Substitutions in a nanobody designed against acylphosphatase

The target is acylphosphatase: MINYHLLVAGRVQGVGFRWATLEIANELGLVGWVKNRADGQVEIVVQGQHAAVRTFLKRIQAGPNRWAQVDRVQVKQENLADFADFSIREGF

The starting nanobody (VHH), numbered sequentially rather than by an antibody scheme: QLQLVESGGGLVQAGGSLRLSCTASGSYDYAGWFRQGPGKEREFVAYIRTSTGYTYYADSVKGRFTISRDNAKNTLYLQMNSLKSEDTAVYYCAALSYSGGPKEVWGKGTRVTVSS

In silico complex, binder last:
Amino acid sequence: MINYHLLVAGRVQGVGFRWATLEIANELGLVGWVKNRADGQVEIVVQGQHAAVRTFLKRIQAGPNRWAQVDRVQVKQENLADFADFSIREGF
Amino acid sequence: QLQLVESGGGLVQAGGSLRLSCTASGSYDYAGWFRQGPGKEREFVAYIRTSTGYTYYADSVKGRFTISRDNAKNTLYLQMNSLKSEDTAVYYCAALSYSGGPKEVWGKGTRVTVSS
């Protein structure tokens, strides 16, 4: 089990990014959350099996749908947290 | 322009049930329910993918809430059973349509209050 905190920059808001991220996390059996930040970035916390988290990171880096353009992903490993699902949070 | 209109919110006693509706003016690829409780961030409740009928629920509502669609009425439902005071929130319908590029649309919300 591993926990990554991601900050994703690029054309990533208003393009269905959070919904695509939620679907990828469900496919891979991952927990955590995704939200839009006021600075225009997307913030993700993703937790699960190491191989599944690596696959998730690759799909985010490539753009989770064809409308997203991911310019940069900052990755920080965090301590495991108590998550029961993957959710979309804050940032209408 | 895709528009979403929620209805069905109200006051209900703990242990009771309520059904929320969300009528859409057009088609979409994903739709779901979110909620914002007093002093809290908006949180995900449930979604449905229209092409497959696949559904996913937040852990806090599994077994109590059911998301569904009536295609003929273009209406999304949230059946809420065994309601708890923690379910008190403004409930929002949201949808994502990829037609003509990704468009995310939100309703204005409907208030649910669960009293003890």
């Amino acid at each position: 089990m591993i926990n990554y905190h991601l900050l994703v920059a690029g054309r990533v808001q208003g393009v269905g990014f959070r919904w695509a991220t939620l679907e990828i996390a469900n496919e891979l059996g991952l927990v955590g959350w995704v939200k839009n930040r006021a600075d225009g970035q997307v913030e993700i916390v993703v937790q699960g099996q190491h191989a599944a988290v690596r696959t998730f990171l690759k799909r985010i880096q490539a753009g989770p749908n064809r409308w997203a353009q991911v310019d940069r992903v900052q990755v920080k490993q965090e301590n495991l947290a108590d998550f029961a699902d993957f959710s979309i949070r804050e940032g209408f | 322009q895709l528009q979403l209109v929620e209805s069905g919110g109200g006051l209900v006693q703990a242990g009771g049930s309520l059904r929320l509706s969300c009528t859409a003016s057009g088609s979409y690829d994903y739709a779901g329910w979110f909620r914002q409780g007093p002093g809290k961030e908006r949180e995900f409740v449930a979604y449905i993918r229209t092409s497959t009928g696949y559904t996913y629920y937040a852990d806090s509502v599994k077994g109590r809430f059911t998301i569904s669609r009536d295609n003929a009425k273009n209406t999304l439902y949230l059946q809420m059973n065994s309601l708890k005071s923690e379910d008190t929130a403004v409930y929002y319908c949201a949808a994502l349509s990829y037609s003509g590029g990704p468009k995310e649309v939100w309703g204005k919300g409907t208030r649910v209050t669960v009293s003890s």

Nothing here is measured at the bench: all structures and all effects on binding are a model's predictions.

Mutant 1. The nanobody gets Tyr98→Pro, replacing a ring that rests against the target's Trp67. Predicted binding is far weaker than for the starting design, and the mutant cannot be placed on the target with confidence. Proline removes the aromatic surface and also restricts the backbone, so either lost packing or a distorted loop could be responsible. Tyr98 stays.

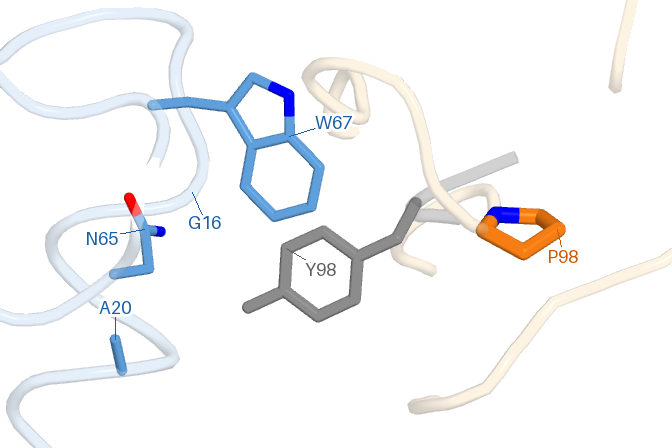
Tyr98→Pro overlaid on the earlier design's pose, with the old side chain in gray, the new one in orange, and target residues Gly16, Ala20, Asn65 and Trp67 in blue. Only one of the repeated predictions is pictured each time, with dashes for its possible hydrogen bonds; only those that persist from model to model count as bonds in the text.

Mutant 2. Leu96→Tyr changes a binder residue that lies against the target's Gly16 and Trp19. This is predicted to destabilize the complex severely, so it is dropped. The tyrosine keeps both contacts, reaches target Val15, and hydrogen bonds to the backbone of Val15 and Gly16, none of which explains the loss. Perhaps fitting a large ring so close to the target's backbone costs more than the new interactions return.

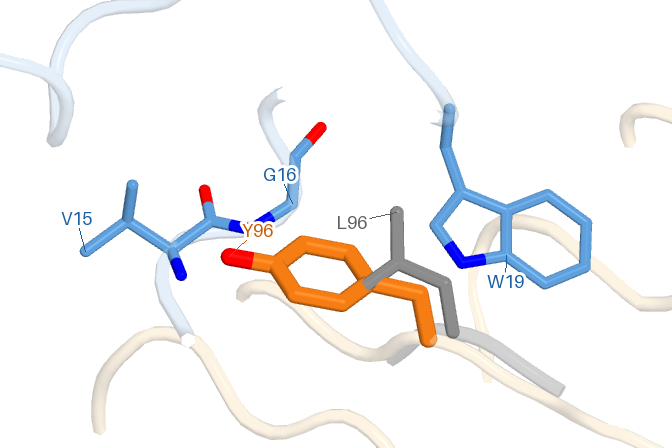
Leu96→Tyr with target residues Val15, Gly16 and Trp19.

Mutant 3. Next is Tyr30→Pro + Ala31→Leu + Leu96→Asp. In the starting design, Tyr30 contacts target Trp19 and Glu23 and hydrogen bonds to the latter, Ala31 only grazes Trp19, and Leu96 meets target Gly16 and Trp19. The combination is predicted to be very damaging and is discarded. No reliable complex emerges. Losing a ring and putting a charge beside the target's tryptophan are both plausible causes, but their effects cannot be separated.

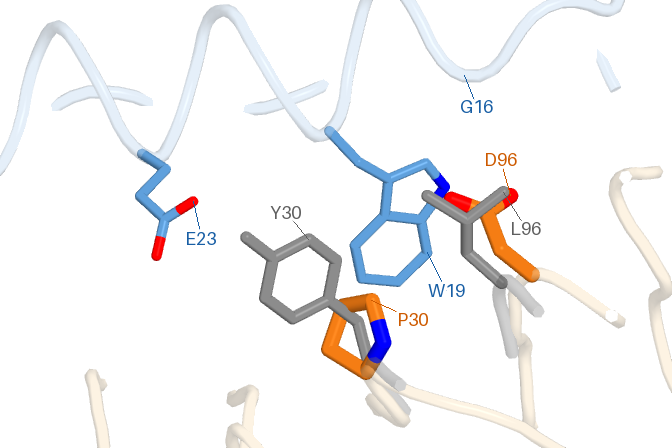
Leu96→Asp and Tyr30→Pro overlaid on the earlier pose, with target Gly16, Trp19 and Glu23.

Mutant 4. Glu104→Trp replaces a binder carboxylate that forms a salt bridge with target Arg18 and a hydrogen bond with target Trp19. Predicted affinity is much lower, and the starting design remains the best so far. The model finds no convincing arrangement of the two proteins. The likely problem is that tryptophan cannot balance the arginine's positive charge, and its bulk may add to the difficulty.

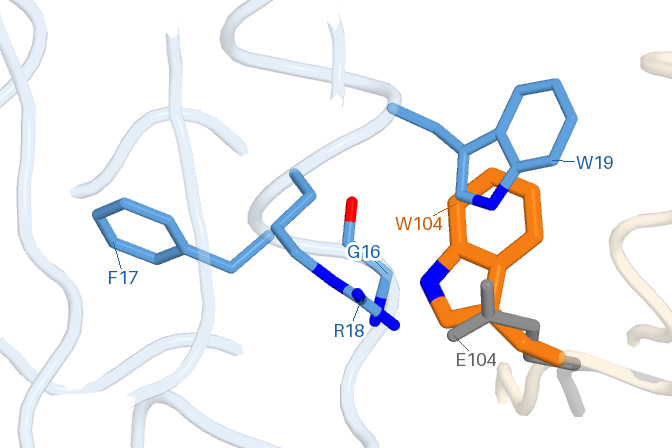
Glu104→Trp overlaid on the earlier pose, with target Gly16, Phe17, Arg18 and Trp19.

Mutant 5. This one combines Thr50→Gly + Tyr54→Ser + Leu96→Asn. Thr50 has no lasting contact with the target, Tyr54 just brushes target Asn26, and Leu96 sits on target Gly16 and Trp19. Predicted binding is stronger, and all three substitutions pass into the new best design so far. Asn96 hydrogen bonds to Trp19. The binder's Tyr30 also changes partners, leaving target Glu23 to lie against Gly16 and Ala20 and hydrogen bond to Asn65, while binder Tyr47 loses its hydrogen bond to Asn26. A compact polar residue at 96 may let Tyr30 settle differently, though this mutant alone cannot assign the credit.

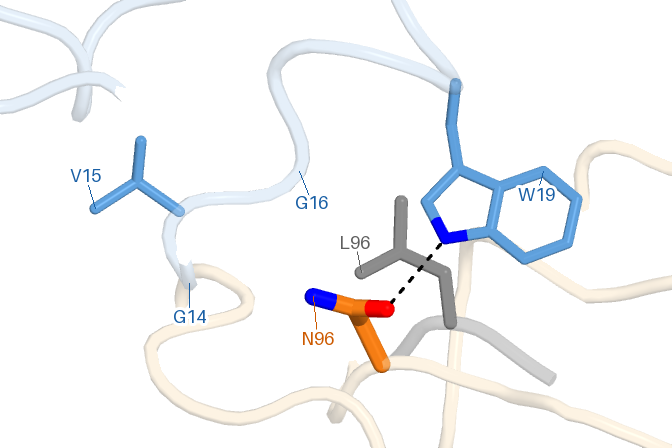
Leu96→Asn with target Gly14, Val15, Gly16 and Trp19.

Mutant 6. Tyr30→Thr exchanges the binder ring that now covers target Gly16, Trp19 and Ala20 and hydrogen bonds to Asn65. Compared with mutant 5, predicted affinity is far lower, so the tyrosine is retained. There is no dependable bound structure to inspect. Threonine has a hydroxyl too, but it is probably too short to span this patch or to deliver that hydroxyl to Asn65.

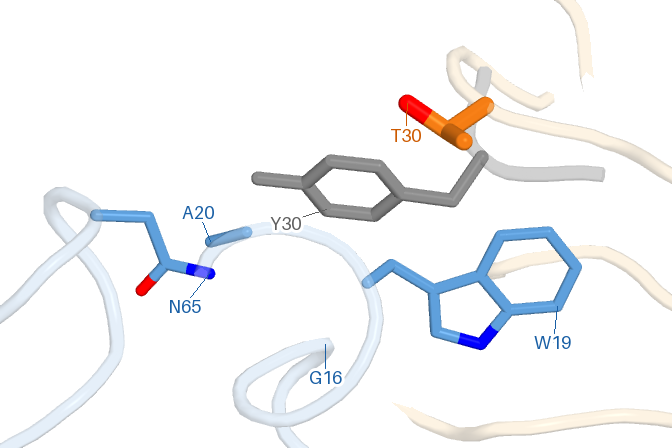
Tyr30→Thr with target Gly16, Trp19, Ala20 and Asn65.

Mutant 7. Ala94→Ile enlarges a binder side chain whose methyl group touches target Trp19. The substitution is predicted to be highly damaging and is not kept. Isoleucine still contacts Trp19, but binder Tyr30 loses its hydrogen bond to target Asn65. One reading is that alanine already fills the available space, so a larger, branched side chain disturbs the surrounding fit.

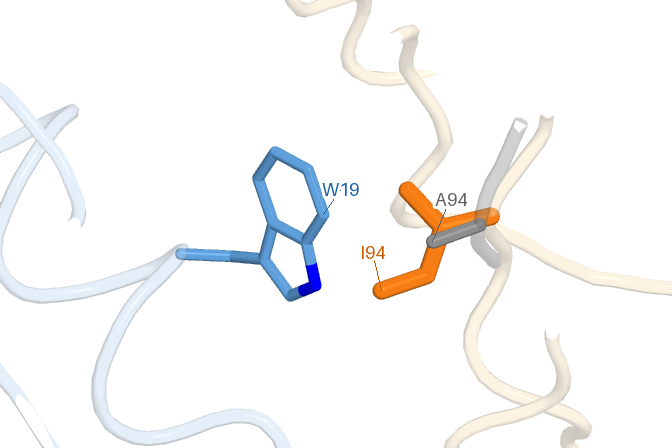
Ala94→Ile with target Trp19.

Mutant 8. Asn96→Leu restores the binder's original residue in place of the amide that hydrogen bonds to target Trp19, leaving Gly50 and Ser54 as they are. Predicted binding is weaker, and mutant 5 remains the best design so far. Leucine contacts target Gly16, while binder Tyr30 gives up Gly16, Ala20 and Asn65 on the target and returns to Glu23. This isolates position 96: asparagine is preferred in this background, and the shift of Tyr30 follows it. Leucine and the tyrosine may compete for the space over Gly16.

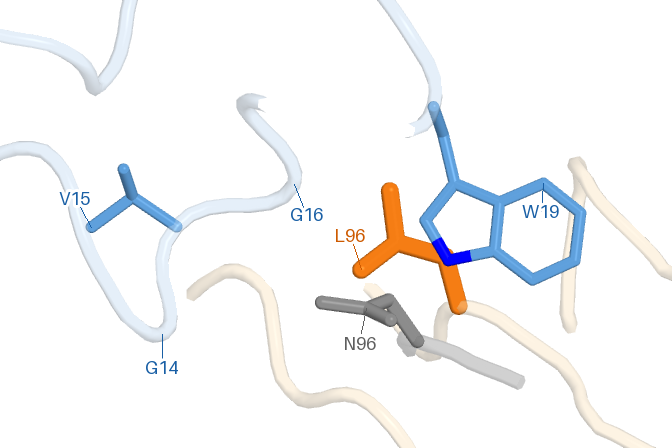
Asn96→Leu with target Gly14, Val15, Gly16 and Trp19.

Mutant 9. Asp29→Glu lengthens an acidic binder side chain that makes no persistent contact with the target. It is predicted to stabilize the complex and is carried forward. Glu29 has no steady partner on the target either, but other contacts appear: binder Tyr47 hydrogen bonds to target Glu23, binder Asn96 rests against target Trp19, and binder Tyr98 hydrogen bonds to the backbone of target Val15. The benefit seems indirect, possibly an adjustment of the loop that carries Tyr30.

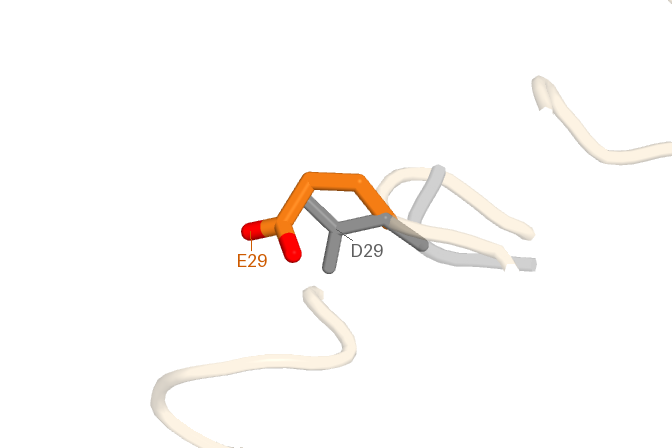
Asp29→Glu, with no target residue near enough to be drawn.

Mutant 10. The substitutions are Tyr30→Thr + Tyr47→Met + Thr52→Asn. Beforehand, Tyr30 engages target Gly16, Trp19, Ala20 and Asn65; Tyr47 lies along target Trp19, Leu22 and Glu23, hydrogen bonding to the last; and Thr52 hardly reaches Glu23. Predicted binding is much weaker than for mutant 9, and none is kept. Thr30 touches only Trp19, Met47 preserves the packing without the hydrogen bond, and Asn52 has no stable contact. Binder Asn96 and Tyr98 also lose their hydrogen bonds, and binder Phe44 leaves target Ser87. Given mutant 6, Tyr30→Thr could account for the loss, so little can be concluded about the other two.

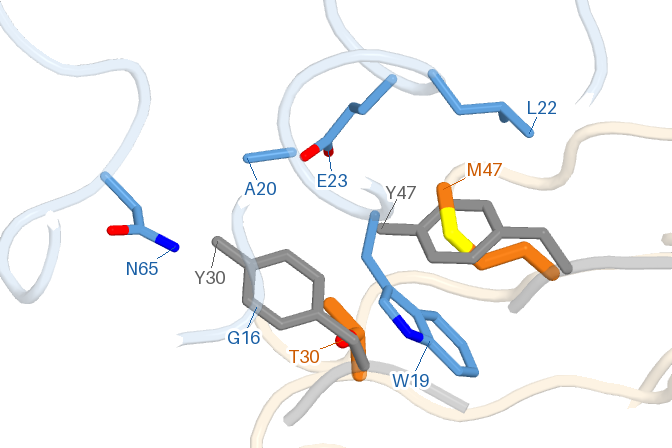
Tyr47→Met and Tyr30→Thr with target Gly16, Trp19, Ala20, Leu22, Glu23 and Asn65.

Mutant 11. Glu104→Leu puts a nonpolar side chain where the binder forms its salt bridge to target Arg18. The model predicts a strongly destabilized complex, so Glu104 stays. As with tryptophan here, the nanobody has no well-defined placement. Because leucine is much closer to glutamate in size, the two mutants together suggest that losing the carboxylate matters more than adding bulk.

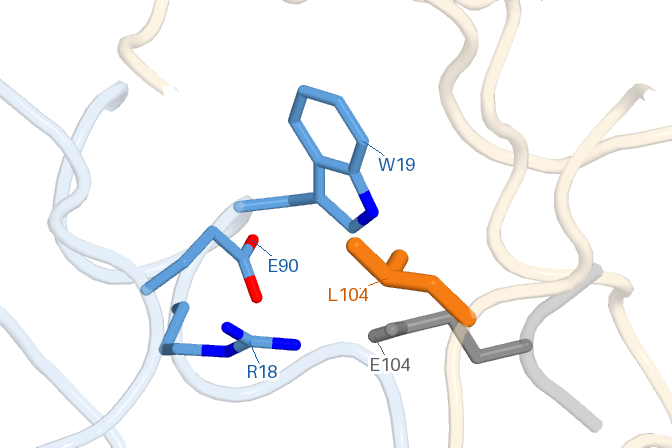
Glu104→Leu overlaid on the earlier pose, with target Arg18, Trp19 and Glu90.

Mutant 12. Tyr47→Asn + Arg49→Thr + Ala94→Met alters binder residues facing one target helix. Tyr47 contacts that helix's Trp19, Leu22 and Glu23, Arg49 forms a salt bridge with Glu23, and Ala94 touches Trp19. Predicted affinity is far lower, and the set is dropped. With no trustworthy complex, the cause is uncertain. Shorter side chains at 47 and 49 may fall short of Glu23, while methionine may crowd Trp19.

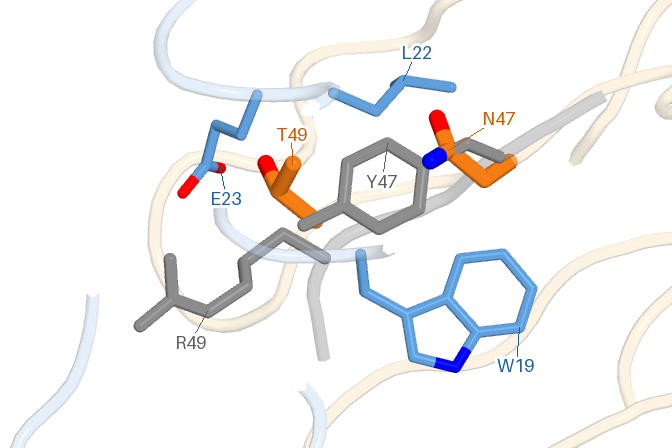
Tyr47→Asn and Arg49→Thr overlaid on the earlier pose, with target Trp19, Leu22 and Glu23.

Mutant 13. Tyr47→Arg introduces a positive charge where the binder's ring lies across target Trp19, Leu22 and Glu23 and hydrogen bonds to Glu23. This is predicted to be severely damaging, leaving mutant 9 the best design so far. Arg47 does form a salt bridge with Glu23 and still touches Trp19 and Leu22. Binder Tyr56 gains a hydrogen bond to the backbone of target Phe86, and binder Pro102 meets target Trp67. However, binder Tyr30 loses its hold on target Gly16, Ala20 and Asn65, which may outweigh all these gains.

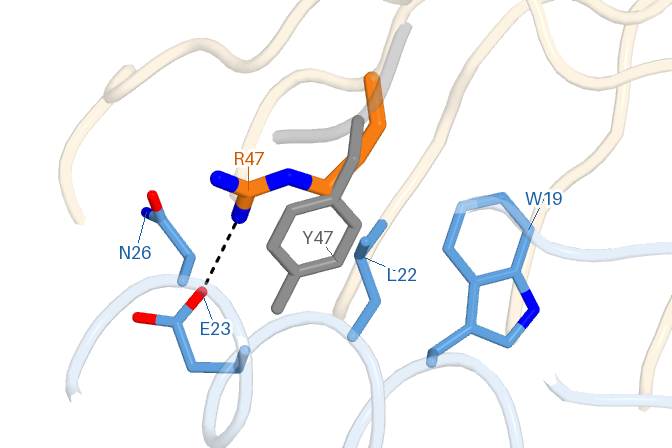
Tyr47→Arg with target Trp19, Leu22, Glu23 and Asn26.

Mutant 14. Ser54→Lys changes a binder residue in only glancing contact with target Glu23. Predicted affinity is higher, making this the best design so far. Lys54 forms no sustained contact with the target, and binder Arg42 stops touching target Glu90, so the contacts do not explain the gain. A longer-range attraction to the acidic Glu23 and Glu27 on the target helix is one possibility.

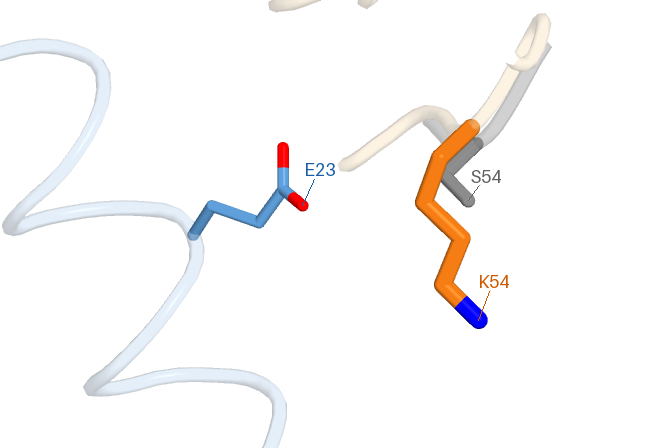
Ser54→Lys with target Glu23.

Mutant 15. Tyr98→Lys replaces the binder residue that nestles against target Val15 and Trp67 and hydrogen bonds to the Val15 backbone. Relative to mutant 14, predicted binding is far weaker, and the substitution is rejected. Lysine maintains no contact with the target. Since it lacks proline's backbone restriction, this result and mutant 1 both point toward a need for the tyrosine side chain itself against these nonpolar loop residues.

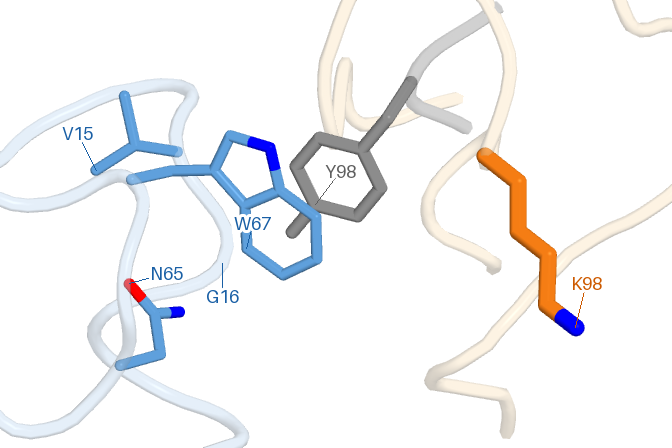
Tyr98→Lys with target Val15, Gly16, Asn65 and Trp67.

Mutant 16. Here the binder receives Arg49→Lys + Tyr56→Trp + Asn96→Ser. Arg49 pairs with target Glu23, Tyr56 lies against target Leu22, Glu23 and Asn26, and Asn96 both touches and hydrogen bonds to target Trp19. Together they are predicted to destabilize the complex greatly, so none is carried forward. The binding mode becomes uncertain. Each substitution stays within a chemical class but changes reach or shape, which may be enough to spoil the fit; no single one can be blamed.

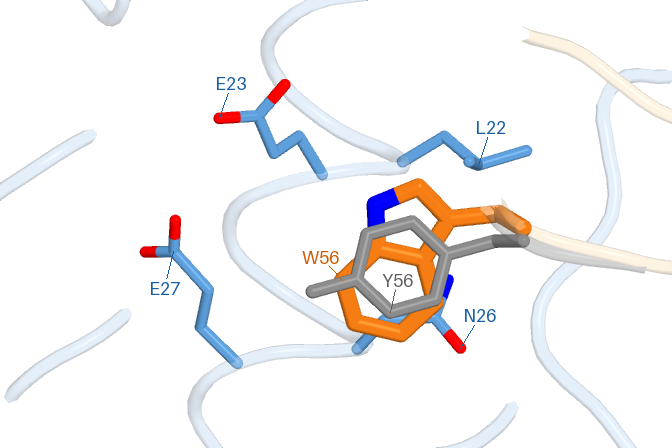
Tyr56→Trp overlaid on the earlier pose, with target Leu22, Glu23, Asn26 and Glu27.

Mutant 17. Arg49→Tyr swaps the binder's salt-bridge partner for target Glu23 for a neutral ring. Much lower affinity is predicted, and Arg49 is retained. The model cannot settle on a bound orientation. Tyrosine can donate a hydrogen bond to a carboxylate, but it presumably cannot replace arginine's charge and flexible reach.

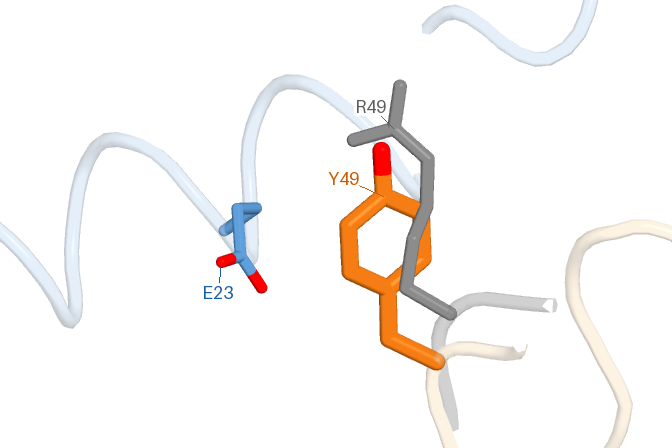
Arg49→Tyr with target Glu23.

Mutant 18. Tyr30→Phe removes the hydroxyl from the binder residue that covers target Gly16, Trp19 and Ala20 and hydrogen bonds to Asn65. The change is predicted to be very damaging and is not kept. Phe30 retains only the Trp19 contact. Binder Asn96 loses its hydrogen bond to Trp19 and binder Tyr98 lets go of target Val15, although binder Arg49 adds packing against target Glu23. The hydroxyl probably anchors the ring in a position that also supports neighboring interactions.

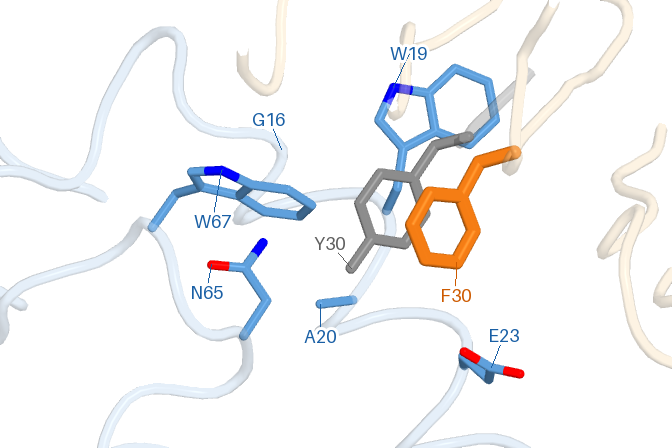
Tyr30→Phe with target Gly16, Trp19, Ala20, Glu23, Asn65 and Trp67.

The best design overall is mutant 14, which differs from the start by Asp29→Glu + Thr50→Gly + Tyr54→Lys + Leu96→Asn. Its predicted binding is far stronger than that of the starting design, and its interface is modelled with confidence.

Its sequence: QLQLVESGGGLVQAGGSLRLSCTASGSYEYAGWFRQGPGKEREFVAYIRGSTGKTYYADSVKGRFTISRDNAKNTLYLQMNSLKSEDTAVYYCAANSYSGGPKEVWGKGTRVTVSS

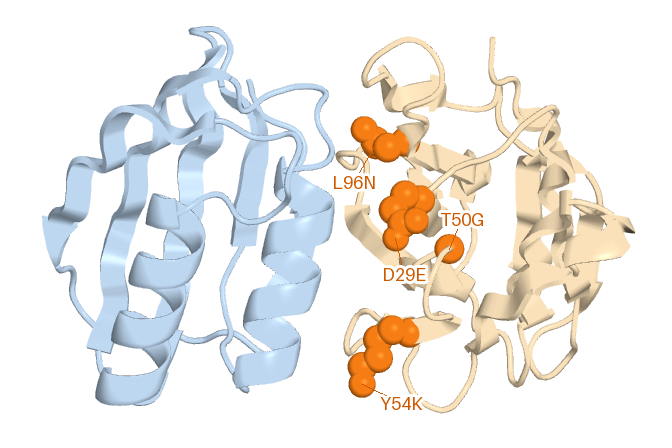
The whole final complex, with the target in pale blue, the binder in pale orange, and side chains that differ from the start as orange spheres.

The predictions favor a binder that fits closely around the target's Trp19, with aromatic rings at binder positions 30, 34 and 47, a small alanine at 94, and asparagine at 96. Position 30 appears to need both the ring and the hydroxyl of tyrosine, which reaches target Asn65. Tyrosine is also favored at 98, against target Val15 and Trp67. Around this core, the preferred charge pairs are binder Glu104 with target Arg18 and binder Arg49 with target Glu23.

Binder Phe44 and Tyr56 extend the modelled interface over target Leu22, and binder Asp59 meets target Ala84 and Asp85, though no mutant tests these positions individually. Glu29 and Lys54 are predicted to be advantageous without steady target contacts, so the binder's periphery looks like a promising place for further changes. The separate effect of Gly50 is unknown.

The predictions argue against extra bulk at binder positions 94 and 96, against removing the charge at 49 or 104, and against replacing the tyrosines at 30, 47 and 98, even when, as with arginine at 47, the replacement offers a new salt bridge.